Scientist: The target is an HPr domain-containing protein from Leptotrichiaceae, possibly just one domain of it. The site spans helices and neighboring loops and strands, and the binder is an antibody Fv.

Target: MKSIKLKIKNEQGLHARPSTKFVNFTENFNGDISVIANGERVDGKNIMGLMLLSLGLGDEFVVEANSITGNEKDEIDILSKLKNLVEVLKFNE

Starting design: VH: QVQLVQSGAEVKKPGASVKVSCKASGYTFIDAIIHWVRQAPGQGLEWVGWINTDLGLIFYAQKFRGRVTMTRDTSISTAYMELSRLRSDDTAVYYCAREDIYESHRPFDYWGRGTLVTVSS VL: QAVLTQPPSVSGAPGQRVTISCTGSSSNSGSLYRVHWYQQLPGTAPKLLIYGNNYRPSGVPDRFSGSKSGTSASLAITGLQAEDEADYYCQSVDFSLIAFVFGGGTQLTVL

Structure prediction before any mutation:
């Protein structure tokens, strides 16, 4: 299991469009993706759960990737893609 | 000025359907989520569900799944809630409320005046 | 299942301080996530009063304040006035039900 701390960089935060883009990366990951913020854990493949976190500009959260096969390369690869989406591309907003 | 203007009161018989409208003005309609909240006479607030007006994504409270439909028409900045197979205990004021995606913490910051739906035989 | 618990009524005299509690449901181990407060004057729609536990929207007097500690939130009203007589609702989210939840409401009477 690998994890990363990310920060919201887009002005509108983790609303419907960003949550959909996030799940586009996570839905086919062979394992569990969890998002942890403000003491709450949600399924990183569940758009509605992500939206309920109501994360805005500057908010931090942790993503955990846990491959079913224990493949650390796959875990690092998905977390790297999510970091690029969230912090570099800013959800393309 | 943000306004949510709701359709007028409705009287329905059990088994019928009702469709309530909520016309938004004073902001960009697709920049918000519209929530529906009801209040039976003398009772508290009960969340019915929401619609993201940009993508049309919906989520209904479990109690209403199978009976409620939420839609919107972005060309006229209007959200709708339809409730089917009405029962007498569906008698309530139905509010629409806005959640602005630009605000922190995303409260329901503006509310319509409510639409009274009376279900009686 | 997920129900936010509020006292059904509270009262105070003009100029006094009152508090209204909001306690999380057992389905979330009593935890609360970002609490909002709404004021409902008789015969009117609810109005946003406090958001994100303790933030006041523009136009809300500073005699209204909110706080949260783990499983409980509180709305405080100081310098109580006759026009504060209303119903007050807390609101949060339930992550297990993926739902928005309200408290049962508190009727404030100004004596």
């Amino acid at each position: 299991m690998k994890s990363i701390k990310l920060k919201i960089k887009n002005e509108q935060g983790l609303h419907a469009r960003p949550s959909t883009k996030f799940v586009n990366f996570t839905e086919n990951f062979n394992g569990d993706i969890s998002v942890i913020a403000n003491g709450e854990r949600v399924d990183g493949k569940n758009i509605m759960g992500l939206m309920l976190l109501s994360l805005g500009l500057g908010d931090e959260f942790v993503v955990e990737a846990n491959s079913i096969t224990g493949n650390e390369k796959d875990e690092i690869d998905i977390l790297s893609k999510l970091k690029n989406l969230v912090e570099v591309l800013k959800f393309n907003e | 000025q943000v306004q949510l203007v709701q359709s007028g009161a409705e009287v329905k018989k059990p088994g019928a359907s009702v469709k309530v409208s909520c016309k938004a003005s004073g902001y960009t309609f697709i920049d918000a989520i519209i929530h529906w909240v009801r209040q039976a006479p003398g009772q508290g607030l009960e969340w019915v569900g929401w619609i993201n007006t940009d993508l049309g994504l919906i989520f209904y409270a479990q109690k209403f799944r199978g009976r409620v439909t939420m839609t919107r028409d972005t060309s006229i900045s209007t959200a709708y809630m339809e409730l089917s197979r009405l029962r007498s205990d569906d008698t309530a004021v139905y509010y629409c409320a806005r959640e602005d995606i630009y605000e922190s913490h995303r409260p329901f910051d503006y509310w319509g005046r409510g639409t009274l739906v009376t279900v009686s035989s | 299942q997920a129900v936010l618990t509020q006292p059904p009524s509270v009262s105070g005299a003009p100029g006094q301080r009152v508090t209204i509690s909001c306690t999380g449901s057992s389905s979330n181990s009593g935890s609360l996530y970002r609490v909002h407060w709404y004021q409902q004057l008789p015969g009117t729609a609810p109005k946003l009063l406090i958001y994100g536990n303790n933030y006041r929207p523009s136009g809300v007097p500073d005699r209204f304040s909110g706080s949260k500690s783990g499983t409980s939130a509180s709305l405080a009203i100081t310098g109580l006035q006759a026009e504060d007589e209303a119903d007050y609702y807390c609101q949060s989210v339930d992550f297990s039900l993926i739902a928005f939840v309200f408290g049962g409401g508190t009727q404030l009477t100004v004596l």

Colleague: Nothing here comes from an assay: structures and binding effects alike are a model's predictions. Numbering is sequential along each chain. HC and LC mark the antibody's heavy and light chains, and unmarked residues are the target's.

Initially, HC Trp50 and HC Phe59 cover target Met48, while LC Val93, LC Phe95, LC Ile98 and LC Phe100 surround Leu52. CDR-H2 meets Ala16 and Arg17, CDR-H3 meets Gln12 and His15, and CDR-L1 reaches Asn38, Leu53 and Ser54.

Scientist: Each variant is compared with the parent, the best design so far. What does phenylalanine in place of HC Tyr102 do?

Colleague: It is predicted to be about neutral, so the parent stays. The ring still rests against target Gln12 but loses its hydrogen bond there, suggesting that the hydroxyl adds little.

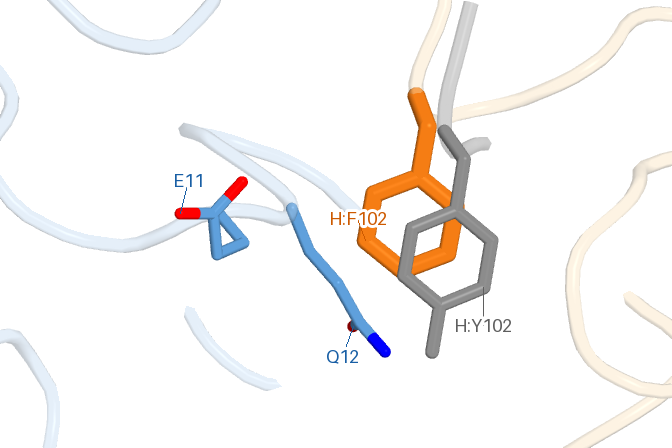
Phenylalanine in place of HC Tyr102 near Glu11 and Gln12, with the old side chain gray, the new one orange and target residues blue. Here and below, any dashes link polar atoms that lie close in one sampled model; the discussion ignores those that don't recur across predictions.

Scientist: And isoleucine in place of HC Leu55, with asparagine in place of HC Leu57?

Colleague: Predicted affinity decreases sharply. In the parent's CDR-H2, HC Leu55 lies against Ala16 and Arg17, and HC Leu57 grazes Ala16, Thr20, Ile47 and Met48. The variant cannot be placed reliably. Altered branching or added polarity may disturb this largely nonpolar patch.

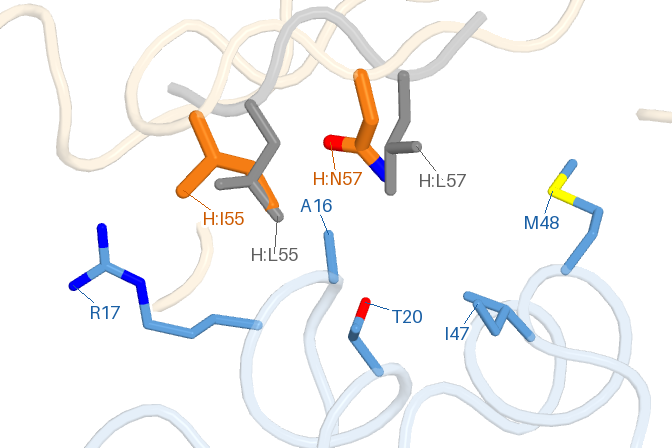
Isoleucine in place of HC Leu55 and asparagine in place of HC Leu57, near Ala16, Arg17 and Ile47.

Scientist: What about tyrosine in place of LC Val93, with glutamine in place of LC Ile98?

Colleague: Computed binding goes down steeply. Both original CDR-L3 residues touch Leu52, and the isoleucine also touches Met48. The new arrangement is uncertain, so crowding by tyrosine and lost hydrophobic contact are only possibilities.

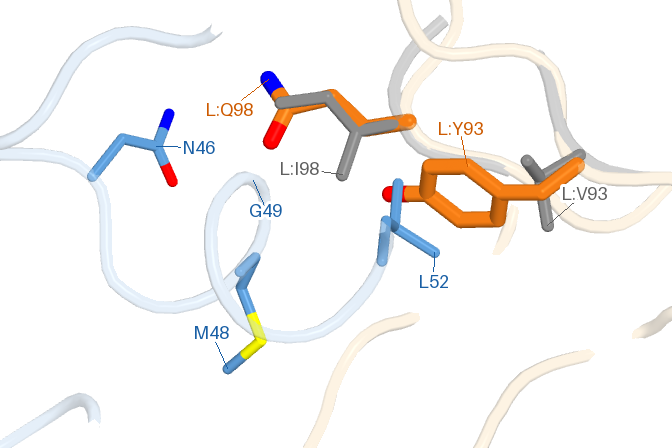
Tyrosine in place of LC Val93 and glutamine in place of LC Ile98, laid onto the parent's pose near Met48 and Leu52.

Scientist: How does valine in place of HC Leu57 fare?

Colleague: It is predicted to be strongly deleterious. No dependable pose emerges, and leucine's light contacts hardly explain so large an effect. Since valine is also nonpolar, length or branching may matter.

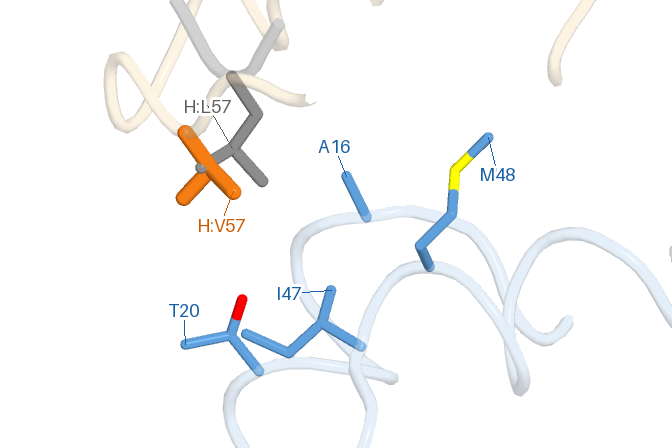
Valine in place of HC Leu57, near Ala16, Thr20, Ile47 and Met48.

Scientist: And leucine in place of LC Phe95?

Colleague: Predicted affinity increases, and this becomes the parent. Leucine keeps the ring's contacts with Glu40 and Leu52 but gives up Val42 and Leu53. Elsewhere, LC Ser31 gains a hydrogen bond to Glu40, HC Ile33 meets His15 and HC Tyr102 meets Glu11. Hydrogen bonds to Gln12 disappear, as does the salt bridge from LC Arg34 to Asp59. The benefit may come from this wider resettling.

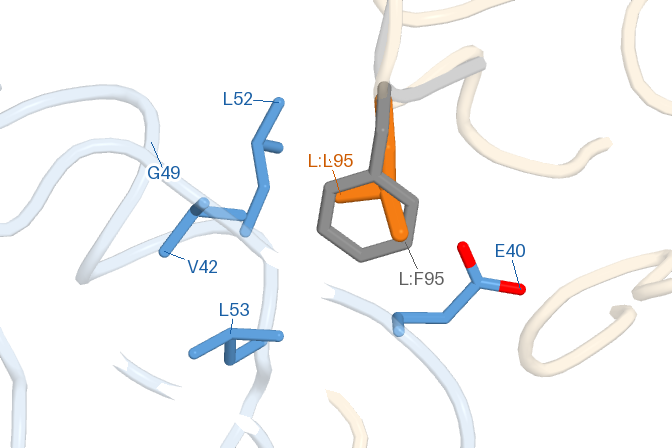
Leucine in place of LC Phe95, near Glu40, Val42, Leu52 and Leu53.

Scientist: What happens with methionine in place of HC Asn52?

Colleague: It is computed to be highly unfavorable. Methionine touches Ala16 as asparagine does, but HC Leu55 loses that contact, and LC Ser31 and LC Tyr33 lose theirs with Glu40. The longer side chain may displace its CDR-H2 neighbor and shift the antibody.

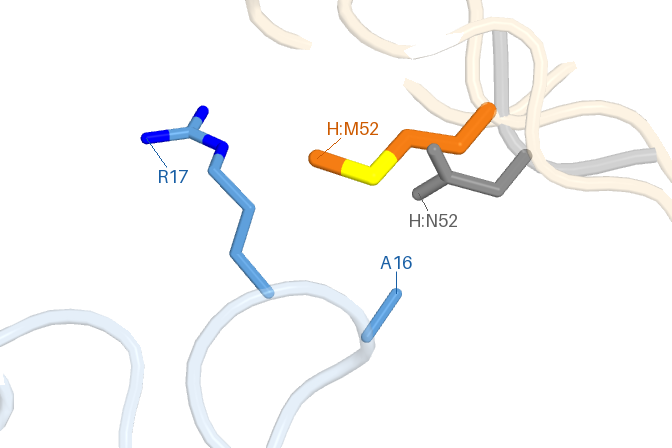
Methionine in place of HC Asn52, beside Ala16 and Arg17.

Scientist: And glutamate in place of HC Ser104?

Colleague: Computed binding goes down. The CDR-H3 serine brushes target Ser54, Leu55 and Gly56, whereas glutamate finds no lasting partner. HC Tyr102 trades its Glu11 contact for a hydrogen bond to Gln12, and LC Tyr33 loses packing against Asn38. The added charge seems to earn nothing here.

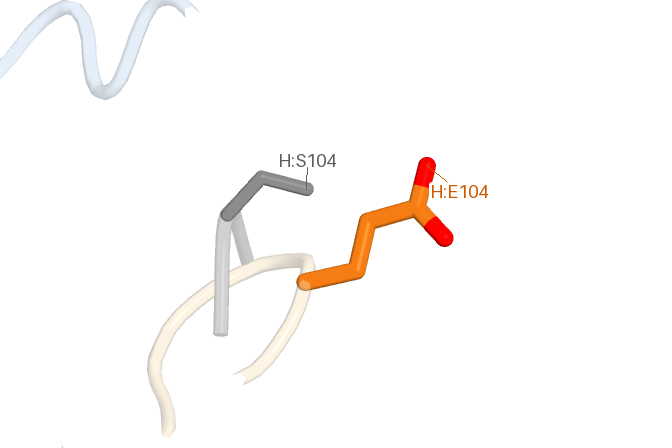
Glutamate in place of HC Ser104, with the parent laid onto the new pose and no target residue close enough to draw.

Scientist: What about isoleucine in place of HC Ser104?

Colleague: That is predicted to impair binding. Isoleucine settles against Gly56, but contacts vanish between HC Ile33 and His15, HC Ile101 and Gln12, and HC Tyr102 and Glu11. Accommodating its branched shape may cost more than it gains.

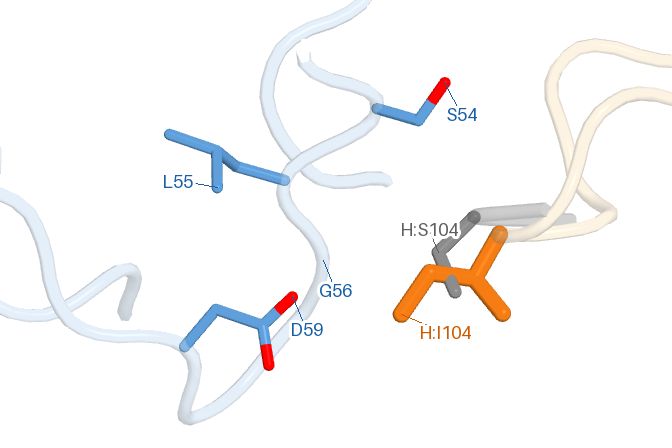
Isoleucine in place of HC Ser104, near target Ser54, Leu55 and Gly56.

Scientist: And histidine in place of HC Ser104, with glutamate in place of LC Ile98?

Colleague: The pair is predicted to improve binding, and both mutations carry forward. Histidine lies against target Leu55 and Gly56. Glutamate exchanges isoleucine's contacts with Met48 and Leu52 for a hydrogen bond to Asn46, while LC Tyr33 loses Glu40. A flat ring may suit that target loop, and a carboxylate suits asparagine's amide, but neither mutation can be credited alone.

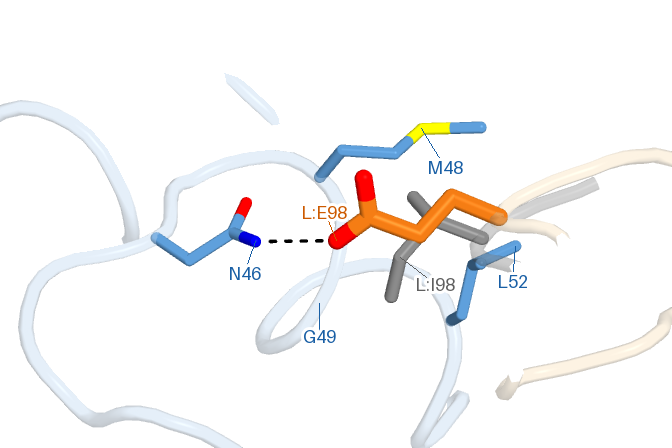
Glutamate in place of LC Ile98, near Asn46, Met48 and Leu52.

Scientist: What does histidine in place of HC Ile101 do?

Colleague: Predicted affinity decreases. Isoleucine fits against Gln12 and His15, which histidine only skims. HC Ile33 and HC Glu99 also lose their contacts with His15. Gains elsewhere, including a hydrogen bond from HC Tyr102 to Gln12, apparently cannot replace that aliphatic packing.

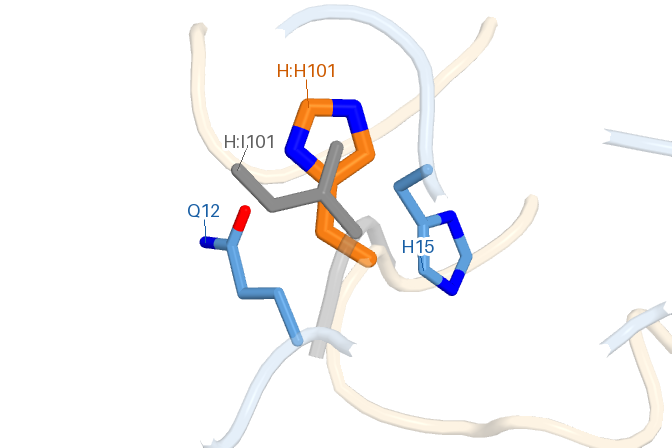
Histidine in place of HC Ile101, beside Gln12 and His15.

Scientist: How about aspartate in place of LC Gly30, with proline in place of LC Asp94?

Colleague: Together they are predicted to be severely deleterious. The glycine only grazes Glu40, the original aspartate only grazes Leu52, and the variant's placement is unreliable. Repulsion from Glu40 or a backbone distorted by proline is plausible, but the contacts do not settle it.

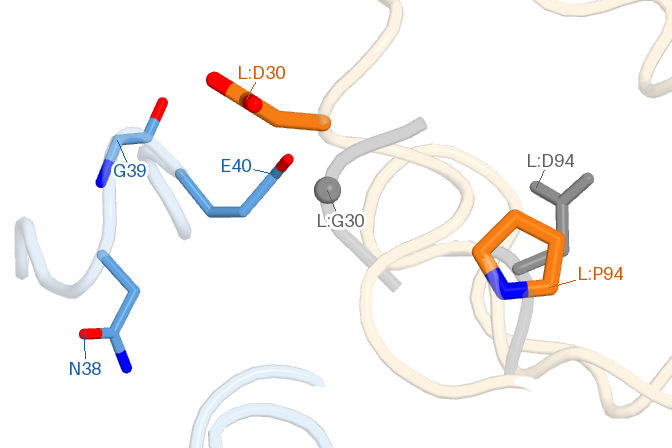
Aspartate in place of LC Gly30 and proline in place of LC Asp94, with Asn38, Gly39 and Glu40.

Scientist: And phenylalanine in place of LC Leu95?

Colleague: Computed binding goes up, making this the parent. The restored ring keeps Glu40 and Leu52 and recovers Val42 and Leu53, while LC Tyr33 regains Glu40. The opposite swap is favorable in the starting design, so the preference may depend on the surroundings, which now include HC His104 and LC Glu98.

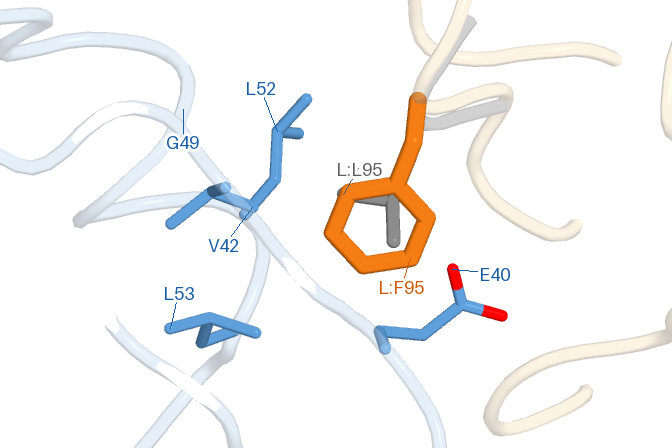
Phenylalanine in place of LC Leu95, near Glu40, Val42, Leu52 and Leu53.

Scientist: What about aspartate in place of HC Leu57?

Colleague: It is predicted to impair binding greatly. Of leucine's faint contacts with Ala16, Thr20 and Ile47, only Ala16 remains, and HC Leu55 loses its hold on that alanine. Taken with the valine result, this suggests that leucine's shape helps support CDR-H2 against the target.

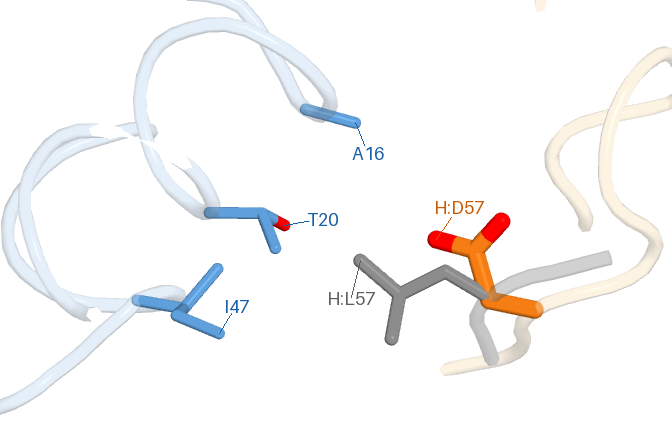
Aspartate in place of HC Leu57, near Ala16, Thr20 and Ile47.

Scientist: And serine in place of HC Asp54, with glutamate in place of HC Tyr102?

Colleague: The combination is computed to be unfavorable. The salt bridge to Arg17 gives way to a glancing contact, and tyrosine's packing against Glu11 and Gln12 dwindles to a brush with Gln12. HC Arg106 also lets go of Met51, although LC Arg34 pairs with Asp59. Either mutation could be responsible.

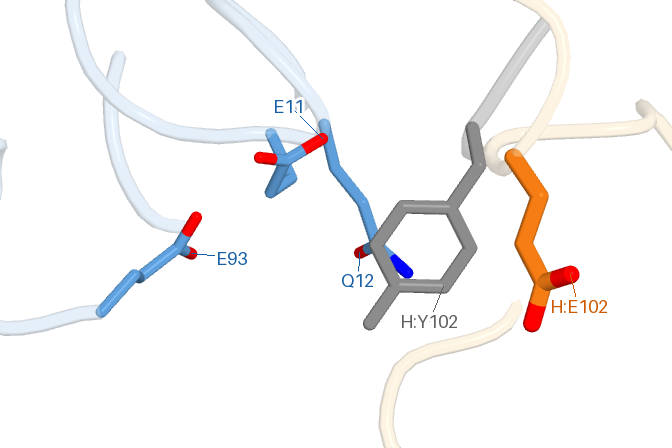
Glutamate in place of HC Tyr102, near target Glu11, Gln12 and Glu93.

Scientist: How does valine in place of HC Asp54 fare?

Colleague: Predicted affinity decreases sharply. Valine scarcely reaches Arg17 and cannot form the salt bridge. HC Tyr102 loses Glu11, and HC Arg106 loses packing against Met51 while gaining a hydrogen bond to the Leu14 backbone. LC Arg34 pairs with Asp59, but that seems a poor substitute for the charge pair at Arg17.

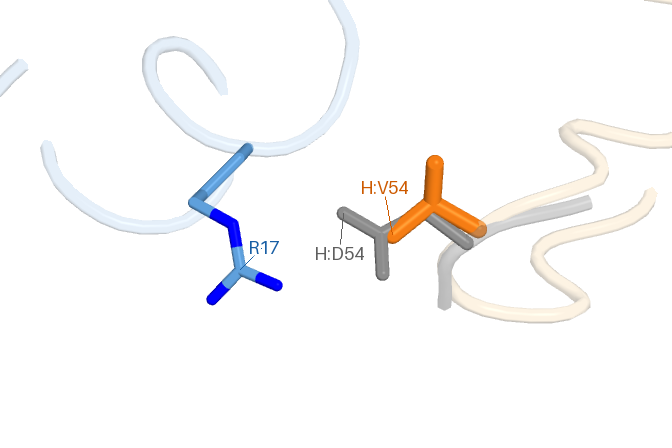
Valine in place of HC Asp54, beside Arg17.

Scientist: What about tyrosine in place of HC Arg106, with valine in place of LC Phe95?

Colleague: Computed binding goes down a long way. In the parent, arginine lies along His15, Met51 and Ser54 and hydrogen-bonds to the Met51 backbone, while phenylalanine covers the patch around Leu52. The variant has no trustworthy pose. Tyrosine lacks arginine's flexibility and valine lacks the ring's reach, but their effects cannot be separated.

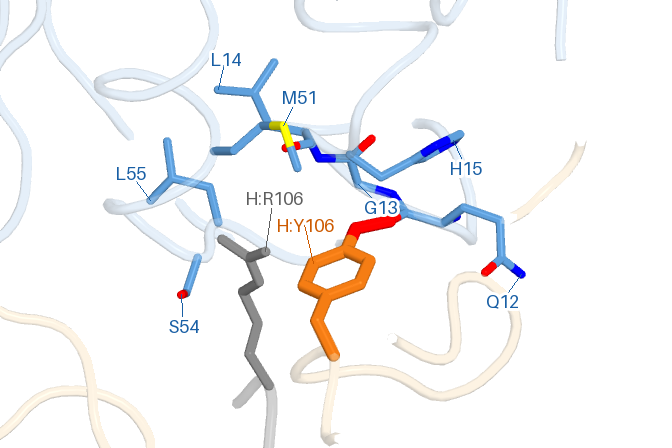
Tyrosine in place of HC Arg106, near His15, Met51 and Ser54.

Scientist: And histidine in place of HC Glu99?

Colleague: It is predicted to be deleterious. Glutamate lightly touches His15, whereas histidine keeps no stable target contact. Among other shifts, HC His104 loses Gly56, HC Arg106 loses its hydrogen bond to Met51, and HC His105 gains Ser54. The glutamate may help organize CDR-H3.

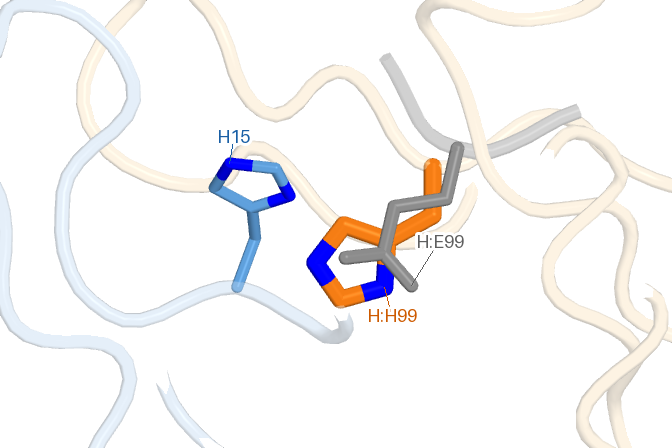
Histidine in place of HC Glu99, near target His15.

Scientist: Which design is best overall?

Colleague: The one with histidine in place of HC Ser104 and glutamate in place of LC Ile98, with LC Phe95 restored. Its predicted binding is far better than the starting design's, and its interface is modelled with confidence.

Final design: VH: QVQLVQSGAEVKKPGASVKVSCKASGYTFIDAIIHWVRQAPGQGLEWVGWINTDLGLIFYAQKFRGRVTMTRDTSISTAYMELSRLRSDDTAVYYCAREDIYEHHRPFDYWGRGTLVTVSS VL: QAVLTQPPSVSGAPGQRVTISCTGSSSNSGSLYRVHWYQQLPGTAPKLLIYGNNYRPSGVPDRFSGSKSGTSASLAITGLQAEDEADYYCQSVDFSLEAFVFGGGTQLTVL

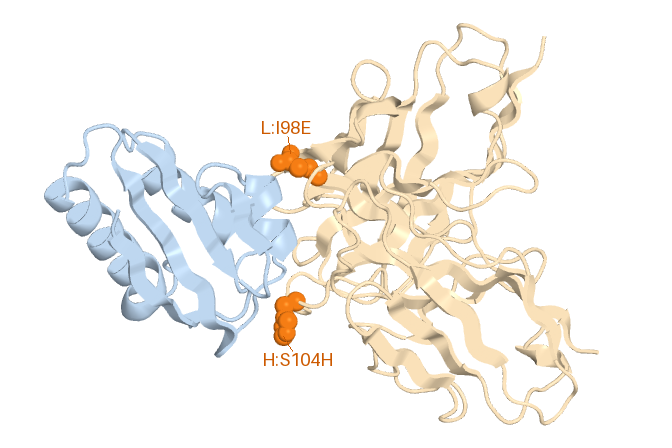
The final complex, with the target pale blue, the binder pale orange and side chains that differ from the start as orange spheres.

Scientist: What does this target want from a binder?

Colleague: The predictions favor hydrophobic cover for Met48, Met51 and Leu52, supplied by HC Trp50, HC Phe59, LC Val93, LC Phe95 and LC Phe100. At LC position 95, the choice between phenylalanine and leucine appears to depend on context.

Around that core, they favor polar partners: HC Asp54 for Arg17, HC Arg106 for the Met51 backbone, LC Tyr33 for Asn38 and LC Arg34 for the Ser54 backbone. HC His104 at Gly56 and LC Glu98 at Asn46 are favored as a pair. The aliphatic HC Ile101 suits Gln12 and His15, and either tyrosine or phenylalanine appears acceptable at HC position 102.

They disfavor removing the acid facing Arg17, lengthening HC Asn52 to methionine, or putting glutamate or isoleucine at HC position 104. They also favor keeping HC Leu57 and HC Glu99, whose faint contacts understate how much predicted affinity falls when they are replaced.